Designing a minibinder against a bacterial mRNA interferase

This site on a bacterial mRNA interferase poses a problem of mixed chemistry. Valines, leucines and alanines lie near arginines, an aspartate and exposed backbone groups. A binder has to cover the greasy surface while leaving the polar groups with partners or access to water.

The target sequence is: MVRGDIYDARLSPVEGSEQAGTRPVVIVSRDAINHNSPVIVVIPLTDAANVRRVYPNNVPIPSGEGGLTLDSVALAGQVRAIAVTRLVRRRGALPPATMSAIDRALRITLDL

The starting binder, 80 residues long, is: MSRAEEQAAIMKALTEFMAAKVREAGLTLDQMEARMDRVLDRQLAALKNGDMDPGLVIVDPEEYRTEWKKQLREWRARNS

Co-folded model of the target and the binder:
Amino acid sequence: MVRGDIYDARLSPVEGSEQAGTRPVVIVSRDAINHNSPVIVVIPLTDAANVRRVYPNNVPIPSGEGGLTLDSVALAGQVRAIAVTRLVRRRGALPPATMSAIDRALRITLDL
Amino acid sequence: MSRAEEQAAIMKALTEFMAAKVREAGLTLDQMEARMDRVLDRQLAALKNGDMDPGLVIVDPEEYRTEWKKQLREWRARNS
């Protein structure tokens, strides 16, 4: 797996949350990490219909990109590390323009 | 790998990822820490005010902040 890949992943639920299924994530860690570490860094995606307020660090991803079947939003404010064993299957890869928007959203998240 | 070892590896990987971003931008680790505190405060406020779907919050933000700051202190000690 490489940076820019979309995978379905099992994310840990927050206490009191009923979120138990898989979620699409985009891999944002460097490929040196992706190939050599049991842990990688990802940004979770959500259905665009679930977004009630748009933040500057949200990245819209049209259906069809990365193998996504729904219009989605990457939530760069939710960037996190996960164990590679949480990856279920690859959906596809994001195009370079979308990854550039994700890079910009990560800088916004960190006030850079 | 035990659950504790997995959690330590997770926090180390995230700290190293964030530190690389900060160094690329020319900021210090102290500046990165201040920025991350603001991000987490904004996320907690958004969740409390109903501006963020609770189903999108995968890890308890305060537990995450505690572990992230611990890893950052250890990282500073190794890379001073």

All structures and changes in binding described here are computed predictions, and none is measured. Each variant is made from the best design so far, called the incumbent, and compared with it. Target residues are labeled as such, and all others belong to the binder.

At the start, the binder's first helix supplies most of the hydrophobic contact, with Phe17 resting against target Val28, Ser29, Val41 and Leu106. The second helix presents arginines to target Asp111, and the loop after it reaches further across the surface.

The first variant combines Met1Ile at the amino terminus with Glu6Ala in the first helix, and is predicted to weaken binding. Met1 originally lies against target Pro38, and Glu6 against target Ala83. Shorter side chains may lose that reach, but the variant cannot be placed reliably on the target, so its contacts are unknown.

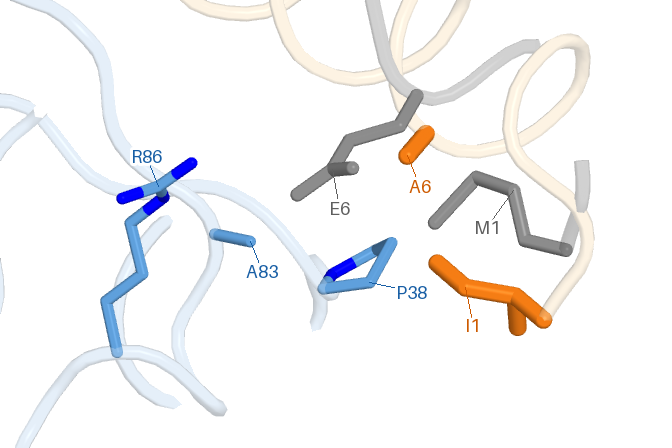
Met1Ile and Glu6Ala near target Pro38, Ala83 and Arg86, with old side chains gray, new ones orange and target residues blue. These views use one predicted model apiece and draw its polar contacts as dashes; some don't hold up in repeat predictions, and the text doesn't count them.

Pairing Phe17His in the first helix with Leu56Tyr in the loop is computed to be unfavorable. Histidine puts a smaller, polar ring where Phe17 fills a largely hydrophobic patch, while tyrosine adds bulk where Leu56 meets target Thr46. Either could be responsible, and no dependable bound structure emerges.

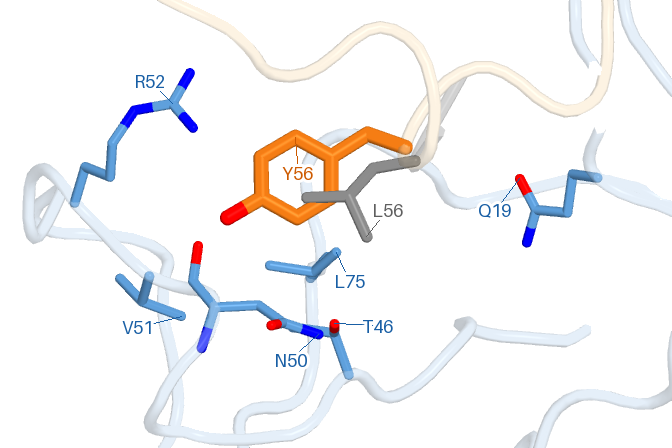
Leu56Tyr, with the variant overlaid on the earlier pose, near target Thr46, Arg52 and Leu75.

With Lys21Glu alone, in the first helix, predicted affinity is lower. Lys21 sits near the like charge of target Arg3, so reversing its charge looks attractive, but it also leans on target Leu110. Glutamate may fit poorly beside that leucine, although the new binding geometry is too uncertain to tell.

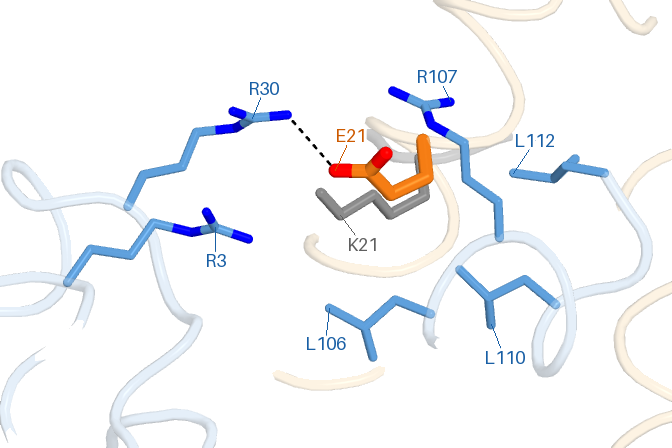
Lys21Glu among target Arg3, Arg107, Leu110 and Leu112.

The loop change Val57Ala leaves predicted binding about the same. Valine only grazes target Val14, Gln19 and Gln78, and alanine only grazes target Arg80, so there seems to be little side-chain packing to lose. The starting design remains the incumbent.

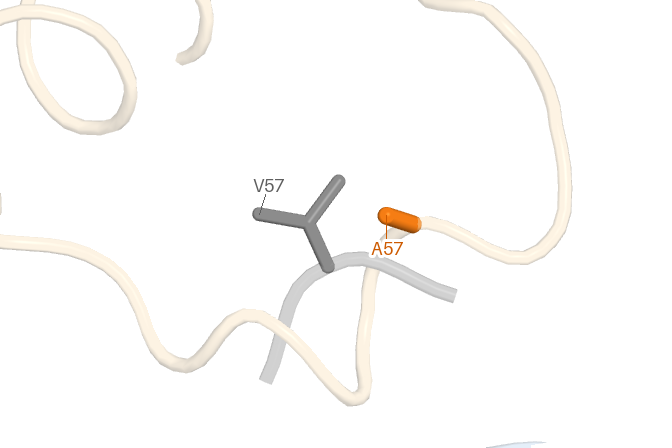
Val57Ala, with the old binder overlaid on the new pose and no target residue near enough to draw.

Arg35Glu and Arg42Gly, both in the second helix, are together predicted to weaken binding. Arg35 hydrogen-bonds to the backbone of target Leu110 and Asp111, and Arg42 forms a salt bridge with that aspartate. The variant has no trustworthy placement, but an acid beside an acid could repel, and glycine both removes a charge and tends to loosen helices.

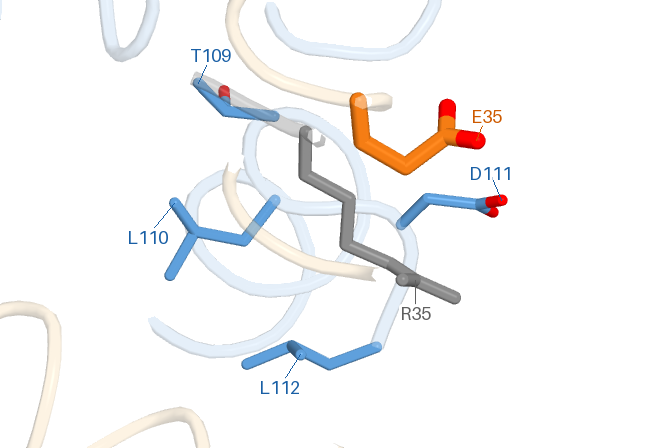
Arg35Glu beside target Thr109, Leu110, Asp111 and Leu112.

Combining Arg35Gly in that helix with Ile58Leu in the loop lowers predicted affinity. Glycine cannot replace the arginine's hydrogen bonds, and leucine reshapes a side chain nestled against target Leu11, Pro44 and Arg80. The complex is poorly defined, and the two effects cannot be separated.

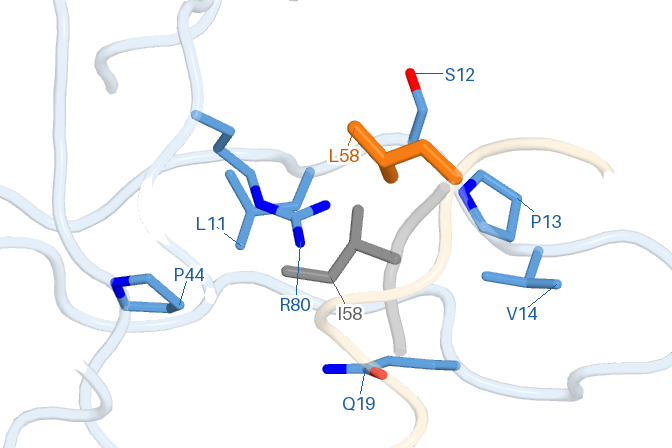
Ile58Leu, with the variant overlaid on the earlier pose, near target Leu11, Pro44 and Arg80.

Ala13Tyr, in the first helix, is computed to be unfavorable. The alanine methyl sits directly against target Val39. There may be no room for an aromatic ring, though no reliable model of the variant confirms a clash.

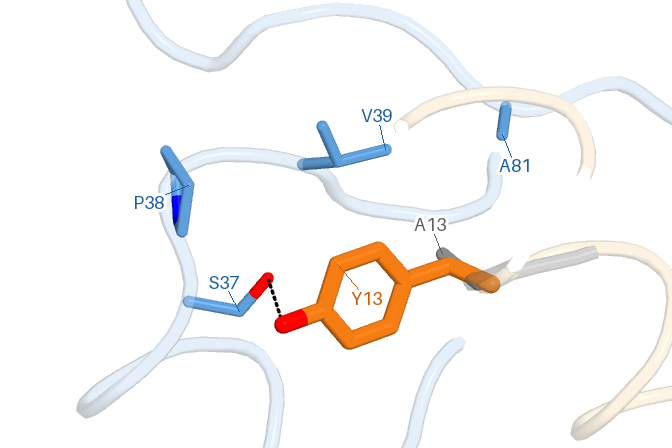
Ala13Tyr near target Ser37, Pro38, Val39 and Ala81.

For Ala25Phe, late in the first helix, with Val57Ile in the loop, predicted affinity is lower. Ala25 touches target Leu112, whereas Val57 makes only glancing contact. Crowding at position 25 is plausible, but that change is not isolated and the bound arrangement is unresolved.

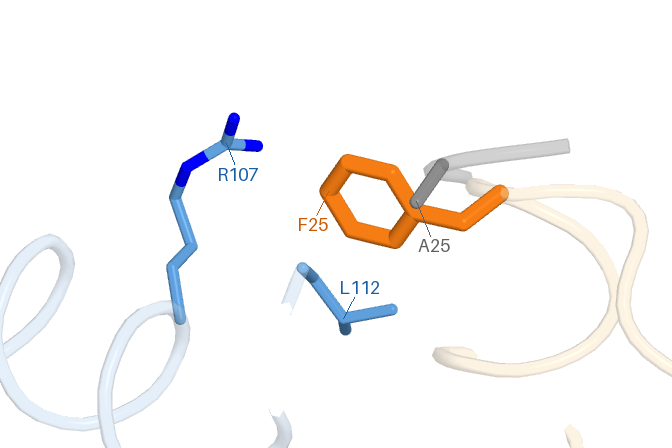
Ala25Phe beside target Arg107 and Leu112.

Asp53Tyr, in the loop, is predicted to strengthen binding. Aspartate has no consistent partner, while tyrosine lies against target Thr46 and Leu75, suggesting that the ring adds useful buried surface in this pose. Elsewhere, Val22 gains contact with target Leu110 and Leu112, and Arg35 stops packing against target Leu110. This variant becomes the incumbent.

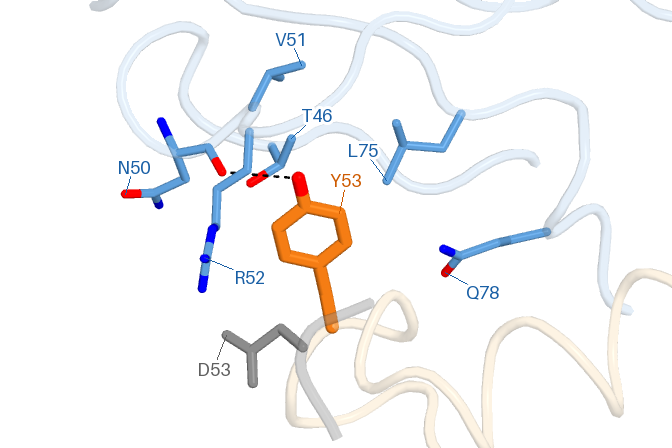
Asp53Tyr, with the old binder overlaid on the new pose, near target Thr46, Leu75 and Gln78.

Leu14Ile in the first helix, together with Asp60Ile in the loop, is computed to be strongly unfavorable. Leu14 fits against target Val79 and Arg80, while Asp60 has no lasting contact. Isoleucine branches closer to the backbone and may spoil the fit at 14, or the loop may suffer from losing a charge. No credible pose is available to decide.

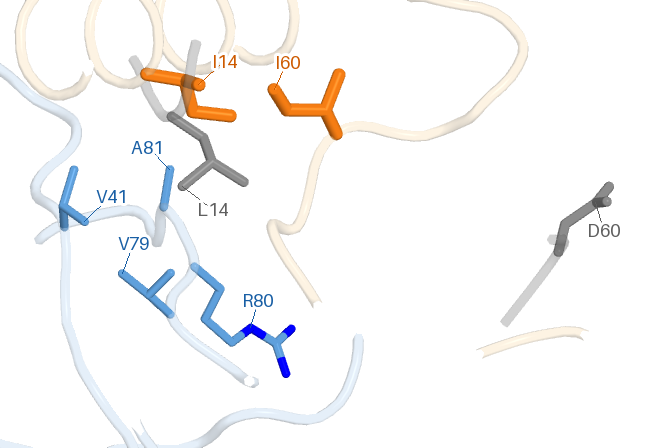
Leu14Ile and Asp60Ile, with target Val41, Val79, Arg80 and Ala81.

Arg38Tyr, in the second helix, is computed to be roughly neutral and is not kept. Tyrosine packs against target Asp111 in place of a salt bridge, and Arg42 loses its bridge too. New interactions from Gly50 and Asp51 to target Arg52 may compensate.

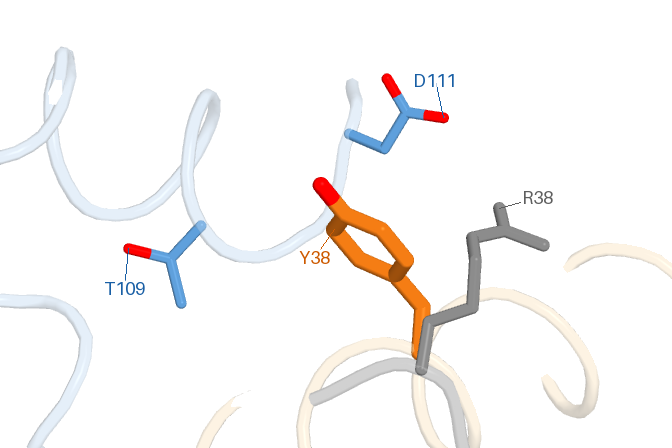
Arg38Tyr beside target Thr109 and Asp111.

With Ala9Leu and Ile10Val, neighbors in the first helix, predicted affinity is higher. Leu9, like the alanine, only brushes target Val39. Val10 keeps the contacts with target Val39 and Ala81 and adds target Ile82, while Glu6 gains a salt bridge to target Arg86. The helix may be seated better, though neither change can be credited alone. Both are carried forward.

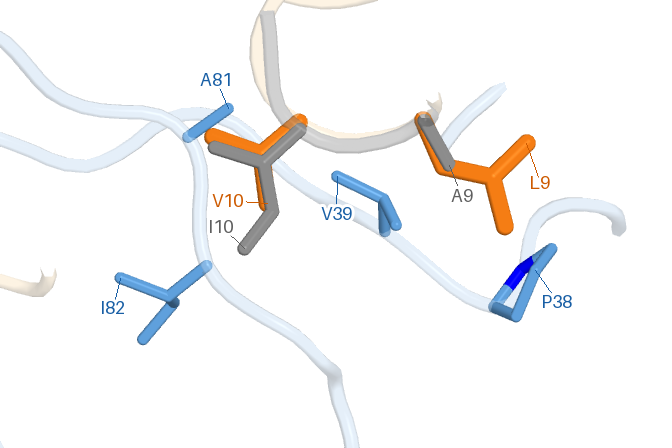
Ala9Leu and Ile10Val near target Pro38, Val39, Ala81 and Ile82.

Val22Phe in the first helix and Tyr64Phe in the third are jointly computed to be favorable, and both enter the incumbent. Phe22 meets the same target residues as valine, Leu110 and Leu112, and may cover them more fully. Position 64 goes from skimming target Arg80 to having no regular contact, although an effect within the binder remains possible.

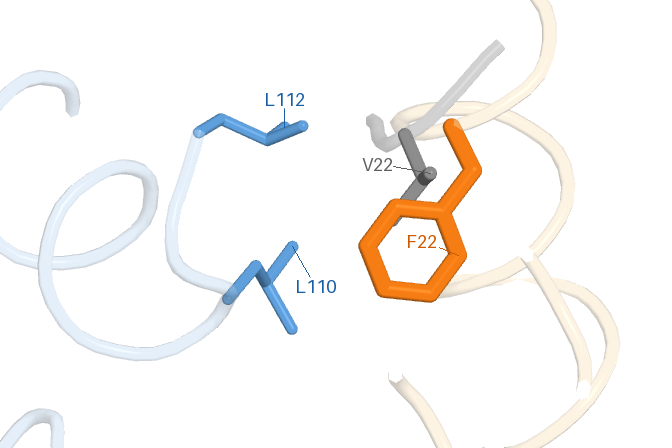
Val22Phe beside target Leu110 and Leu112.

Tyr53Phe, in the loop, makes little difference to predicted affinity. The residue trades target Thr46 and Leu75 for packing and a backbone hydrogen bond with target Gln78. The hydroxyl appears dispensable here, but the incumbent keeps tyrosine.

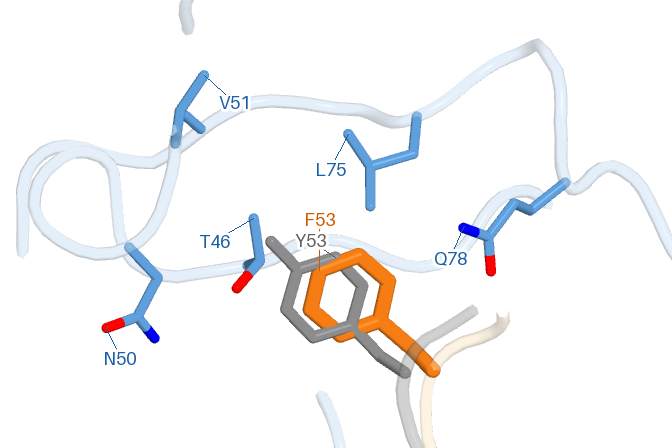
Tyr53Phe near target Thr46, Leu75 and Gln78.

Arg35His in the second helix, with the loop reversion Tyr53Asp, leaves predicted binding essentially level. His35 retains the hydrogen bond to the backbone of target Asp111 and adds one to that of target Leu110. The binder shifts, bringing Asp53 from the tyrosine's site to target Tyr55, and Val57 into a backbone hydrogen bond with target Gly77. These gains may offset losing the ring, whose value seems to depend on context. Neither change is kept.

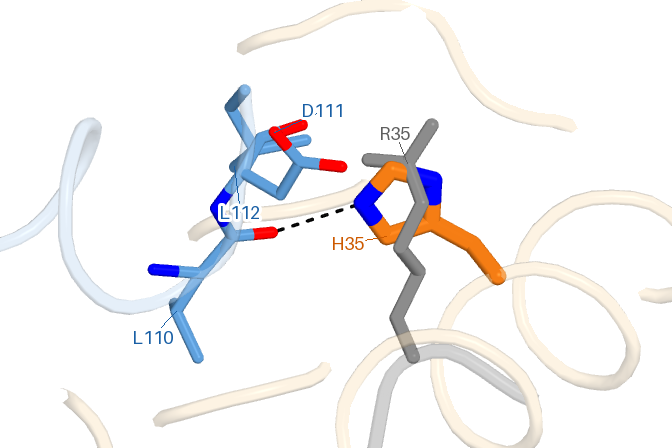
Arg35His beside target Leu110, Asp111 and Leu112.

Met18Phe and Lys21Ala, both in the first helix, are predicted to strengthen binding and give a new incumbent. Phe18 keeps methionine's contact with target Leu110 and also reaches target Val79. Ala21 gives up most of lysine's packing but removes a positive charge near target Arg3, without introducing a negative one as glutamate does. The pose also moves: Asp51 forms a salt bridge with target Arg53 and Tyr53 meets target Tyr55, while Val10 leaves target Ile82 and Leu14 leaves target Val79. Added packing, reduced repulsion and repositioning could all contribute.

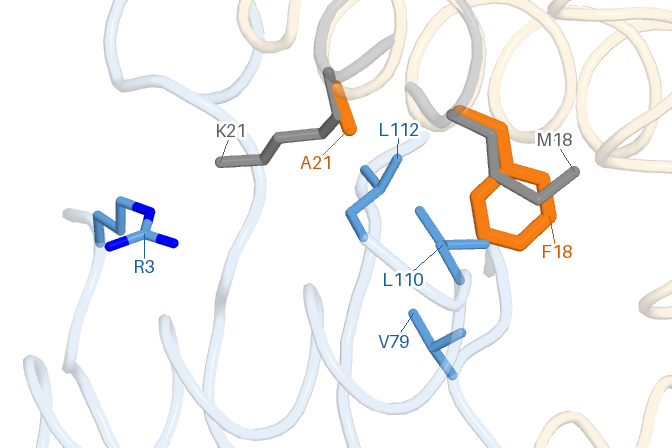
Met18Phe and Lys21Ala among target Arg3, Val79, Leu110 and Leu112.

When Leu14Ala and Ala20Phe are made in the same helix, predicted affinity is much lower. Leu14 rests on target Arg80, whereas alanine scarcely reaches target Ala81. Phe20 turns a faint contact with target Arg30 into packing, but Val10 loses target Val39 and Asp51 loses target Arg53. Both variants that replace Leu14 fare very poorly, which suggests that its shape matters, although each carries a second change.

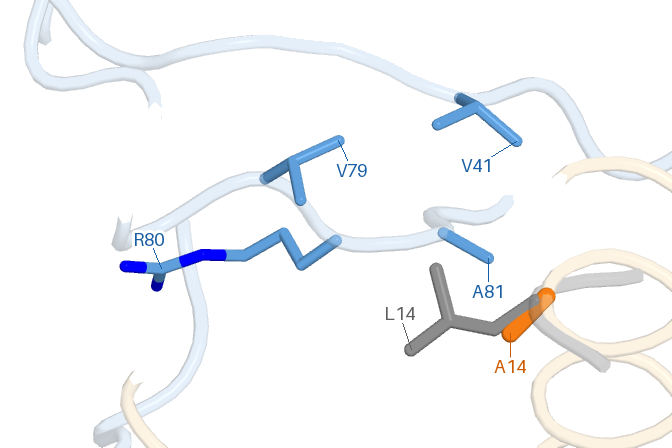
Leu14Ala near target Val41, Val79, Arg80 and Ala81.

Phe18Leu, in the first helix, is computed to be about neutral, so Phe18 stays. Leucine holds target Leu110 but not target Val79, and Val10 regains target Ile82. A sizeable hydrophobic side chain seems sufficient at 18, with or without a ring.

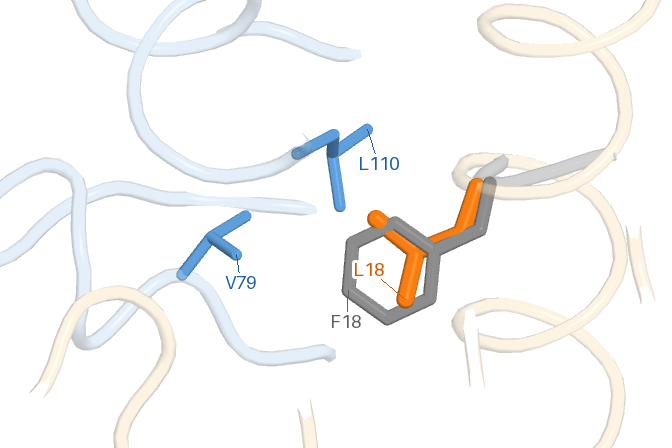
Phe18Leu beside target Val79 and Leu110.

Leu9Ile in the first helix, with Val57His in the loop, is predicted to weaken binding greatly. Position 9 contacts target Val39 before and after. His57, however, loses valine's backbone hydrogen bond to target Gly77 and only skims target Pro13. As the binder shifts, Asp51 parts from target Arg53 and Tyr53 from target Tyr55. Disruption of the loop may outweigh the new hydrogen bonds from Arg42 and Gln43, though a role for Ile9 cannot be excluded.

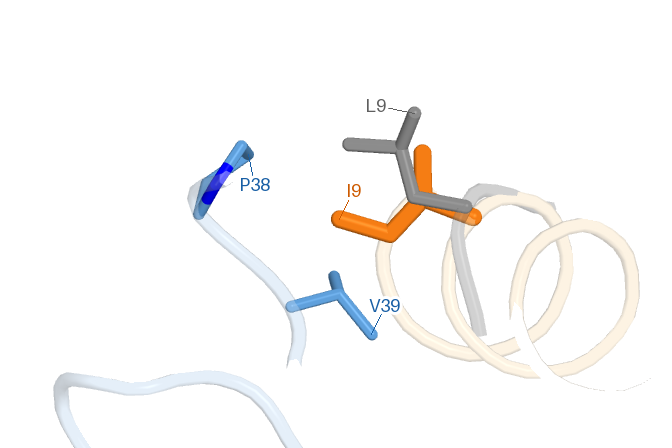
Leu9Ile beside target Pro38 and Val39.

The best design overall carries Ala9Leu, Ile10Val, Met18Phe, Lys21Ala, Val22Phe, Asp53Tyr and Tyr64Phe. Its predicted binding is far stronger than that of the starting design, and its interface is modelled with confidence.

Its sequence is: MSRAEEQALVMKALTEFFAAAFREAGLTLDQMEARMDRVLDRQLAALKNGDMYPGLVIVDPEEFRTEWKKQLREWRARNS

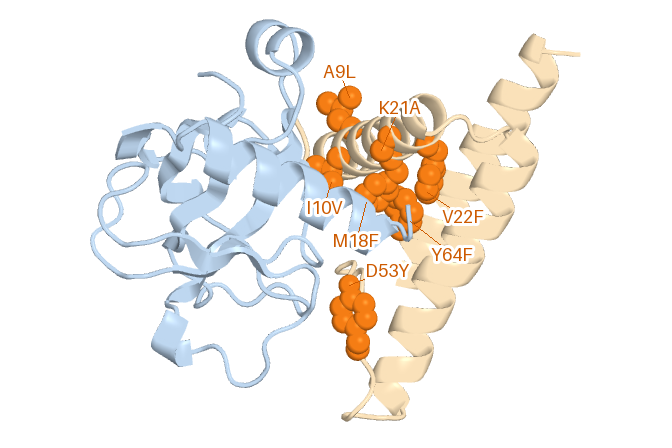
The whole final complex, with the target pale blue, the binder pale orange and side chains that differ from the start as orange spheres.

Against this target, the predictions favor a closely fitted hydrophobic face on the first helix. Leu9, Val10 and a small Ala13 cover target Val39, Leu14 lies on target Arg80, and Phe17 fills the patch around target Val41 and Leu106. Phenylalanine or leucine at 18 and phenylalanine at 22 suit target Leu110, with uncharged alanine at 21 and another alanine at 25 beside target Leu112.

Around that face, the predictions favor a hydrogen-bond donor at 35 and arginines at 38 and 42 facing target Asp111, although tyrosine is tolerated at 38. In the loop, they favor Asp51 paired with target Arg53, generally an aromatic ring at 53, and a compact residue at 57 whose backbone can reach target Gly77. They argue most directly against tyrosine at 13 and glutamate at 21. With less certainty, because the evidence comes from paired changes, they also argue against replacing Leu14, making 17 polar, enlarging 25 or 57, and putting glycine or an acid opposite target Asp111.